A phenylalanine on a loop of the target, a dienelactone hydrolase domain-containing protein from Streptomyces, lies where all three CDR loops of a nanobody meet. The structures and binding effects described here are computed rather than measured, so they may be mistaken.

Target sequence: MSNLVSVSGRWMRLSEGPDVYVATPSERAPVATVVVGMELFGVTPWVQKVCERLAAAGYAAVAPDFYWRQARRADLGYDDHGRKEGFRLLGHLTREGVVADTEAALSAGVALGAGPARAFIGFSLGGHLGILAATRLRLDTVISCYGGWTLDGGIPLAEPEPPLTPMGAAAIAQHNTMLLGIVGGQDFLISADEWQRLGQRLQQAGVRHELIDYPQAEHGFLCEDRPQSHDVKASDAAWQQMLKALAQLPHGG

Starting nanobody: EVQLVESGGGLVQPGGSLRLSCAASGFELELYLMYWVRQAPGKGLEWVSEITLFSHRTKYADSVEGRFTISRDNAKNTLYLQMNSLRPEDTAVYYCAKNDGLFSRKAPYSFSRGQGTLVTVSS

Backbone model:
Amino acid sequence: MSNLVSVSGRWMRLSEGPDVYVATPSERAPVATVVVGMELFGVTPWVQKVCERLAAAGYAAVAPDFYWRQARRADLGYDDHGRKEGFRLLGHLTREGVVADTEAALSAGVALGAGPARAFIGFSLGGHLGILAATRLRLDTVISCYGGWTLDGGIPLAEPEPPLTPMGAAAIAQHNTMLLGIVGGQDFLISADEWQRLGQRLQQAGVRHELIDYPQAEHGFLCEDRPQSHDVKASDAAWQQMLKALAQLPHGG
Amino acid sequence: EVQLVESGGGLVQPGGSLRLSCAASGFELELYLMYWVRQAPGKGLEWVSEITLFSHRTKYADSVEGRFTISRDNAKNTLYLQMNSLRPEDTAVYYCAKNDGLFSRKAPYSFSRGQGTLVTVSS
Repeated sequence: MSNLVSVSGRWMRLSEGPDVYVATPSERAPVATVVVGMELFGVTPWVQKVCERLAAAGYAAVAPDFYWRQARRADLGYDDHGRKEGFRLLGHLTREGVVADTEAALSAGVALGAGPARAFIGFSLGGHLGILAATRLRLDTVISCYGGWTLDGGIPLAEPEPPLTPMGAAAIAQHNTMLLGIVGGQDFLISADEWQRLGQRLQQAGVRHELIDYPQAEHGFLCEDRPQSHDVKASDAAWQQMLKALAQLPHGG
Repeated sequence: EVQLVESGGGLVQPGGSLRLSCAASGFELELYLMYWVRQAPGKGLEWVSEITLFSHRTKYADSVEGRFTISRDNAKNTLYLQMNSLRPEDTAVYYCAKNDGLFSRKAPYSFSRGQGTLVTVSS
């Protein structure tokens, strides 16, 4: 039987900022702050479970409601209506807003007693947001799970230019960030070409990184609440790698 | 309601070209993974080409790569397949299809398609 520690999170209202979903360890101070980047659908129950899992592993998990300027605590359905509304909300995000909300989430983690190390784990949209944040903020570790449009335009947030320009990658390297990229080999939103070019950009800029491809997995394969996309074996393997990367904080470099 | 209407098929000689159109209604075409698939006489459905959300990232079956080009016009909500250097083996009913699987290809019942347009490649 697994040794499960029950950790419940809660919503926290930040003054003049996003609501954040927070979860912290029950019996000790959090080792570090982990900002959790939501999917298109918002800080859903699945994103909340991710926060709780990270808290059980000893971190202050903080998921900001990045959509808060348009709709607080959006929890969109995994259907056509939720897709349409999610893309509408995405269209209102700004790079400045994403950076500000990430900084607010990091500050909330410190206020909850976390040590000084700073990490970001993001899923889909949140994977893009984590890389964007890393170009502007010093983060010790960024984990991007199937985050796309970081090298090419195509979504509103990647205009006029995507976050991972040569200058953006150089900033990540200057911050001494360790970047873990995770993708499914069957992901149609993130082509093999984009993935290869991502690796080339990170290598050329001197970013410490590891890129992992799960050959049979599709986009969103970590999300247990979407059984059509979820891949149990790949998800379990990816979680082992993510926790291994976090265990190297604050020296995750 | 979701509707997809293919057009532009016809009879063409080997080496010729056709452009297929797919008029979409009931949804914003650019928000979905879109496909062209085809069914040759007596055969099952064959995936031909796809174009992903927002971007112009495309993928093609080996049998058509270099000859076919998928594209879309978001203002007209229309998907296209430009078919060049056509071969007798390209003879099929061509369908455009919308992925219904919320960013996944794994659901065999997770796409909608039109009634198709016939392409015949013959001397």

Numbering is sequential along each chain and follows no antibody scheme. That phenylalanine is the target's F188, and the site also includes a helix bearing D80, R83, K84 and F87. Each mutant is made from the current lead and compared with it, beginning with the starting nanobody.

## R105V in CDR3

Is R105V something I'd regret ordering, binding-wise? Not really; predicted binding is about the same, and the current lead stays. Valine gives up arginine's hydrogen bond to the backbone of target Q186, but still rests on target F188 and keeps the backbone hydrogen bond to E218. The Q186 bond therefore seems dispensable.

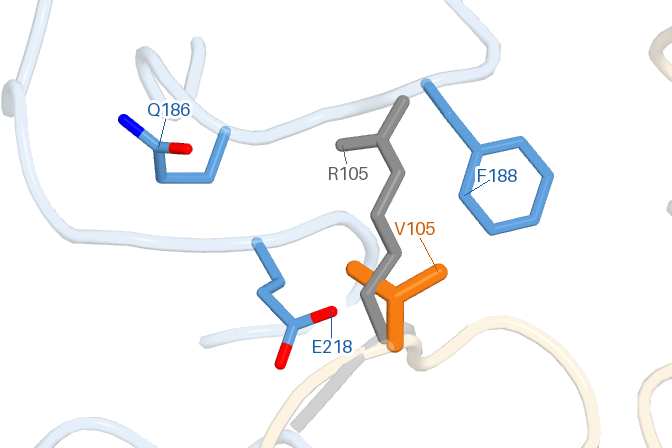
R105V beside target Q186, F188 and E218, with the old side chain gray, the new one orange and target residues blue. Each close-up shows one of several predicted models, with close polar atoms joined by dashes; the discussion ignores those that don't recur across predictions.

## F54M in CDR2

Does F54M leave the binder's affinity intact? Predicted affinity actually increases, and this mutant becomes the current lead. Phenylalanine lies against target F87, G154 and I155, while methionine trades G154 for W149, perhaps because a flexible chain fits this hydrophobic patch better than a ring. Elsewhere, binder G101 gains a backbone hydrogen bond to target R83, and binder K98 loses its salt bridge to target D80.

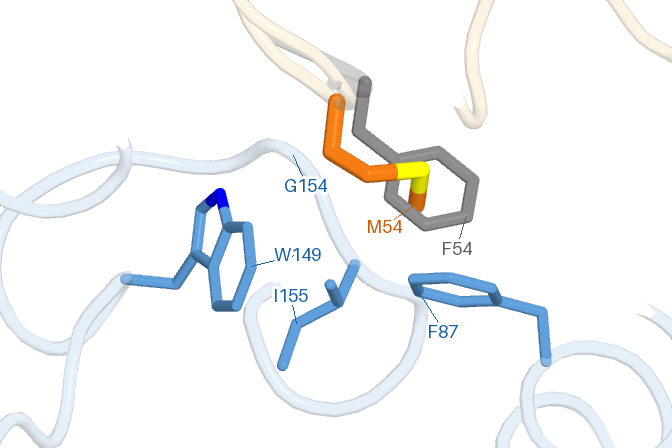
F54M with target F87, W149, G154 and I155.

## L53P in CDR2

Is binding impaired by L53P? Yes, severely, the prediction says. Leucine nestles among target F87, F188 and L189, whereas the mutant cannot be placed reliably on the target. Proline probably removes that hydrophobic cover and may also distort the loop.

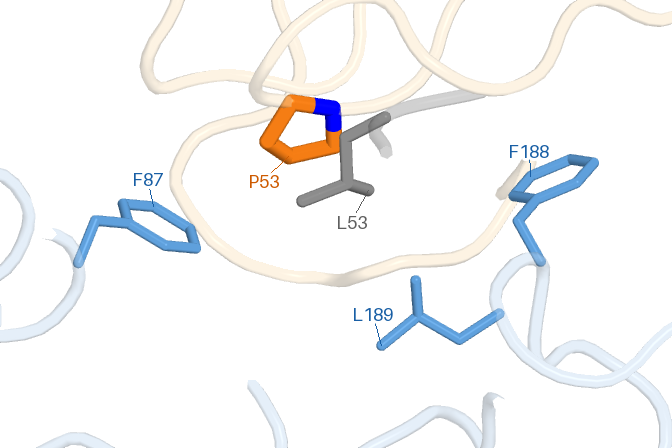
L53P with target F87, F188 and L189.

## S104V in CDR3

Would I regret ordering S104V? No, it improves predicted binding and joins the current lead. Serine hydrogen-bonds to target E218; valine instead presses against E218 and S229, and binder F103 adds contact with target R83. Filling this space appears to be worth more than the hydrogen bond.

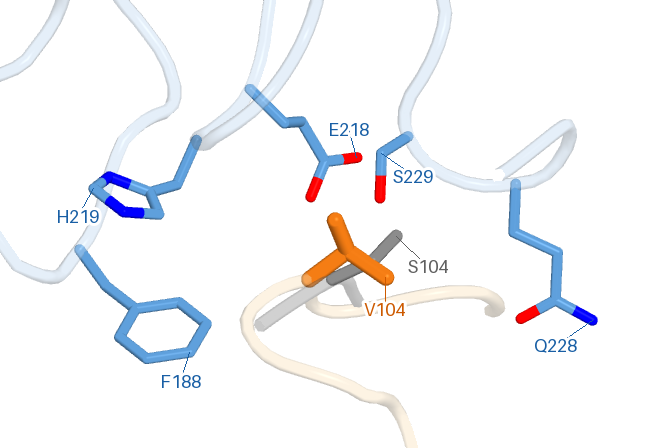
S104V with target F188, E218, H219, Q228 and S229.

## T52V in CDR2

Does affinity survive T52V? Yes, computed affinity even rises sharply, and the mutation is carried forward. Threonine only grazes target F188 in the current lead, and valine brushes F188 and L189, too small a difference to explain the gain. The effect may be indirect: binder M54 gains a backbone hydrogen bond to target W149 and renews its contact with I155, while binder K106 regains a backbone hydrogen bond to target E218. Binder L102 loses touch with target R83.

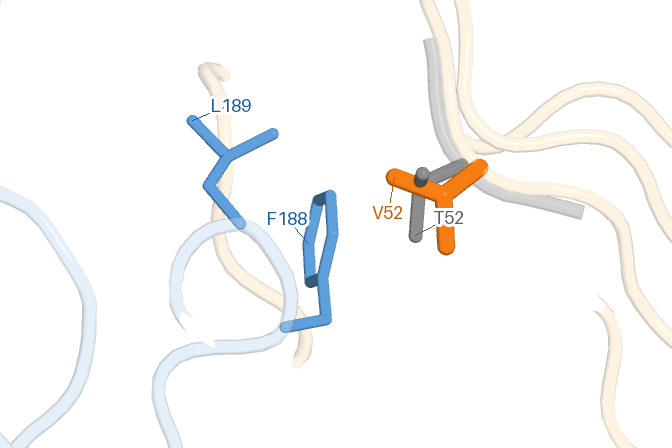
T52V with target F188 and L189.

## L33F in CDR1

Is binding impaired by L33F? Yes, modelled binding is far weaker. Leucine sits against target F188, but with phenylalanine no trustworthy arrangement of the complex emerges. The larger, stiffer ring may not fit the space that leucine occupies.

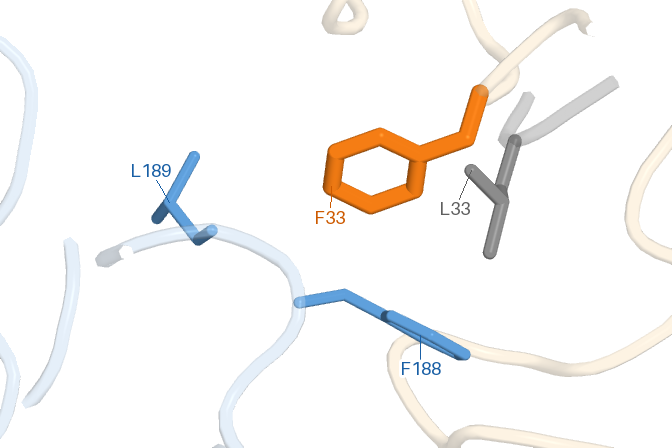
L33F with target F188 and L189.

## A107G in CDR3

Is A107G an order I'd regret? Not really; expected binding hardly moves, and the current lead keeps alanine. Its methyl group touches target Q228, while glycine makes no lasting contact, which suggests that this touch contributes little.

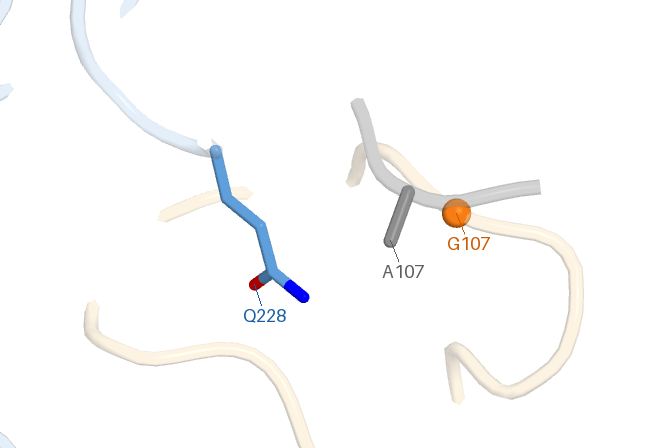
A107G with target Q228.

## V104S in CDR3

Does V104S leave affinity intact? No, predicted affinity drops steeply. Returning to serine restores the hydrogen bond to target E218 but gives up valine's snug fit against E218 and S229. Binder M54 also loses a contact with target G154 that it has in the current lead. Again, the hydrogen bond looks like a poor exchange for packing.

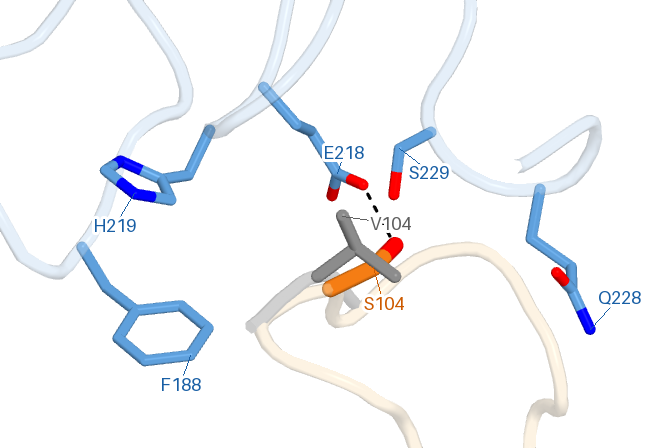
V104S with target F188, E218, H219, Q228 and S229.

## L33D in CDR1

Does L33D impair binding? Yes, it is predicted to do so badly. Leucine's contact with target F188 gives way to a complex too uncertain to interpret. Burying a charge beside an aromatic ring is probably costly, and together with L33F this suggests that both shape and hydrophobicity matter here.

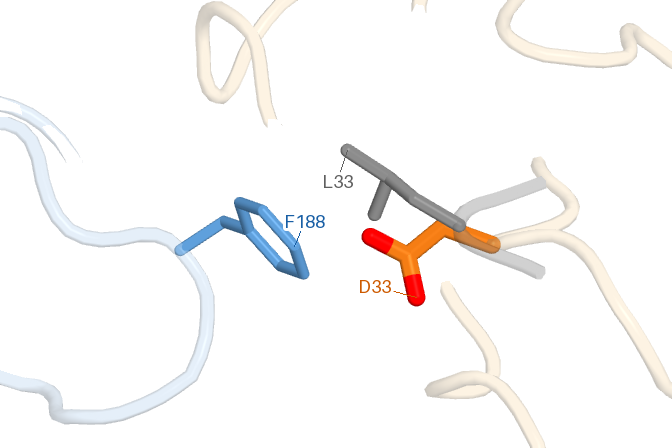
L33D with target F188.

## V104T in CDR3

Would I regret ordering V104T, binding-wise? Probably; computed binding gets worse. Threonine has valine's shape with a hydroxyl in place of one methyl, and it hydrogen-bonds to target E218 instead of fitting against E218 and S229. Among other shifts, binder R57 trades a hydrogen bond to the backbone of target F188 for a salt bridge with E194. The remaining methyl may be why threonine costs less than serine.

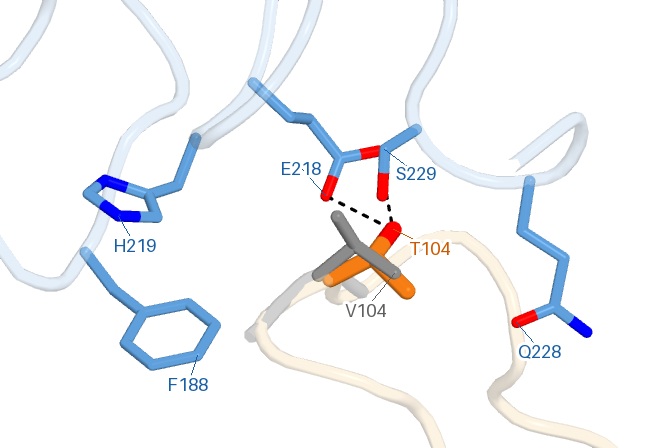
V104T with target F188, E218, H219, Q228 and S229.

## Y32E in CDR1

Is affinity intact after Y32E? No, modelled affinity falls a long way. Tyrosine hydrogen-bonds to target D80 and lies along D80 and R83. Glutamate forms a salt bridge with R83 but brings its negative charge close to D80, and among other changes binder L31 loses its backbone hydrogen bond to target R83. Repulsion and the missing ring likely outweigh the new charge pair.

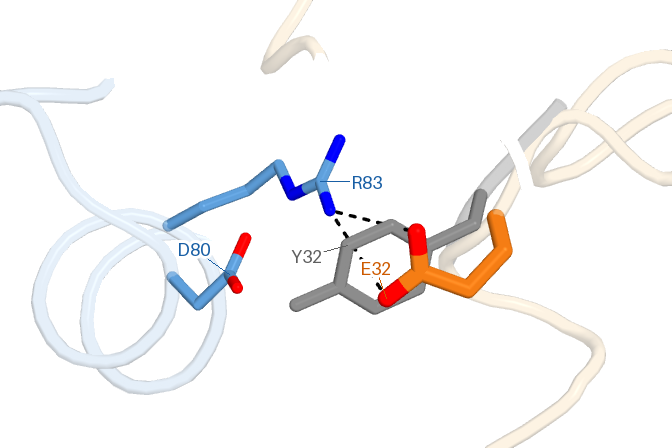
Y32E with target D80 and R83.

## L102R in CDR3

Is binding impaired by L102R? Yes, a large loss is predicted. Leucine tucks against the rings of target F41 and Y78, and the mutant has no dependable binding geometry. A long, positive side chain plausibly suits neither that aromatic nook nor the target's nearby R83 and R226.

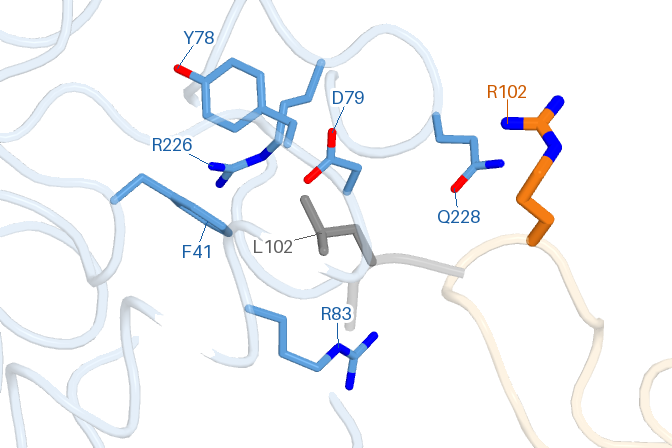
L102R laid onto the current lead's pose, with target F41, Y78, D79, R83, R226 and Q228.

## R105F in CDR3

Is R105F something I'd regret ordering? Probably; expected binding gets much worse. Arginine leans on target F188 and makes a backbone hydrogen bond to E218, but the mutant's placement is too uncertain to give contacts. Since valine is tolerated, the bulky ring is a likelier cause than the lost charge.

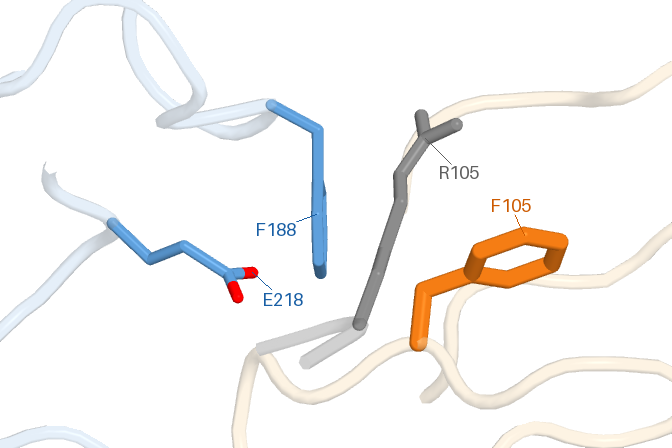
R105F laid onto the current lead's pose, with target F188 and E218.

## L31I in CDR1

Does L31I leave affinity intact? Yes, predicted affinity is essentially unchanged, and the current lead keeps leucine. Isoleucine retains the backbone hydrogen bond to target R83 and the contact with F87, and adds packing against R83 and K84. Meanwhile binder E28 lets go of target K84, and binder Y32 stops resting on target D80, so gains and losses may cancel.

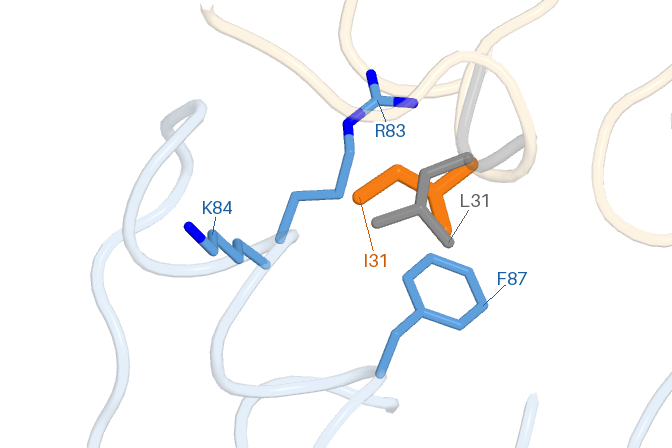
L31I with target R83, K84 and F87.

## E28R in CDR1

Is binding impaired by E28R? No, it is roughly preserved in the prediction, though the mutation is not adopted. Glutamate touches target K84 and forms a salt bridge with it, whereas arginine finds no stable partner. The pair probably adds little, as is common for salt bridges exposed to water.

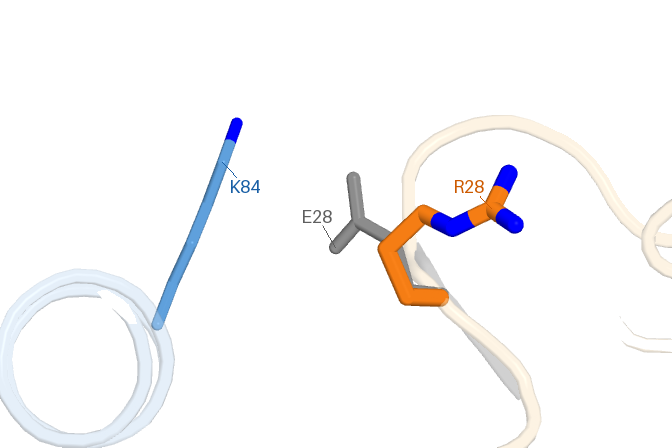
E28R with target K84.

## Which design comes out ahead?

The best design is F54M+S104V+T52V. It is predicted to bind far better than the starting nanobody, and its interface is modelled with confidence.

Final nanobody: EVQLVESGGGLVQPGGSLRLSCAASGFELELYLMYWVRQAPGKGLEWVSEIVLMSHRTKYADSVEGRFTISRDNAKNTLYLQMNSLRPEDTAVYYCAKNDGLFVRKAPYSFSRGQGTLVTVSS

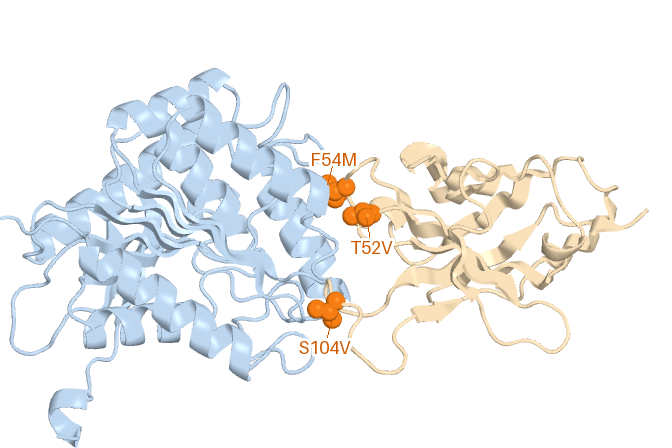
The whole final complex, with the target pale blue, the binder pale orange and the side chains changed by F54M+S104V+T52V as orange spheres.

## What does this target want from a binder?

The predictions favor well-fitted hydrophobic side chains at the center of the interface. Binder L33 and L53 cover target F188, binder M54 reaches target F87, W149, G154 and I155, and binder L102 meets target F41 and Y78. Binder F103 lies among target L40, F41, R83, F87, L189 and H219, though no mutant tests it. Valine is favored over threonine at binder position 52, and over both serine and threonine at 104, even though their hydroxyls can bond to target E218. At binder position 32, tyrosine suits the target's oppositely charged D80 and R83.

The predictions leave some freedom at binder positions 28, 31 and 107, and accept arginine or valine at 105. They argue against phenylalanine at 33 or 105, proline at 53, an acidic side chain at 32 or 33, and arginine at 102.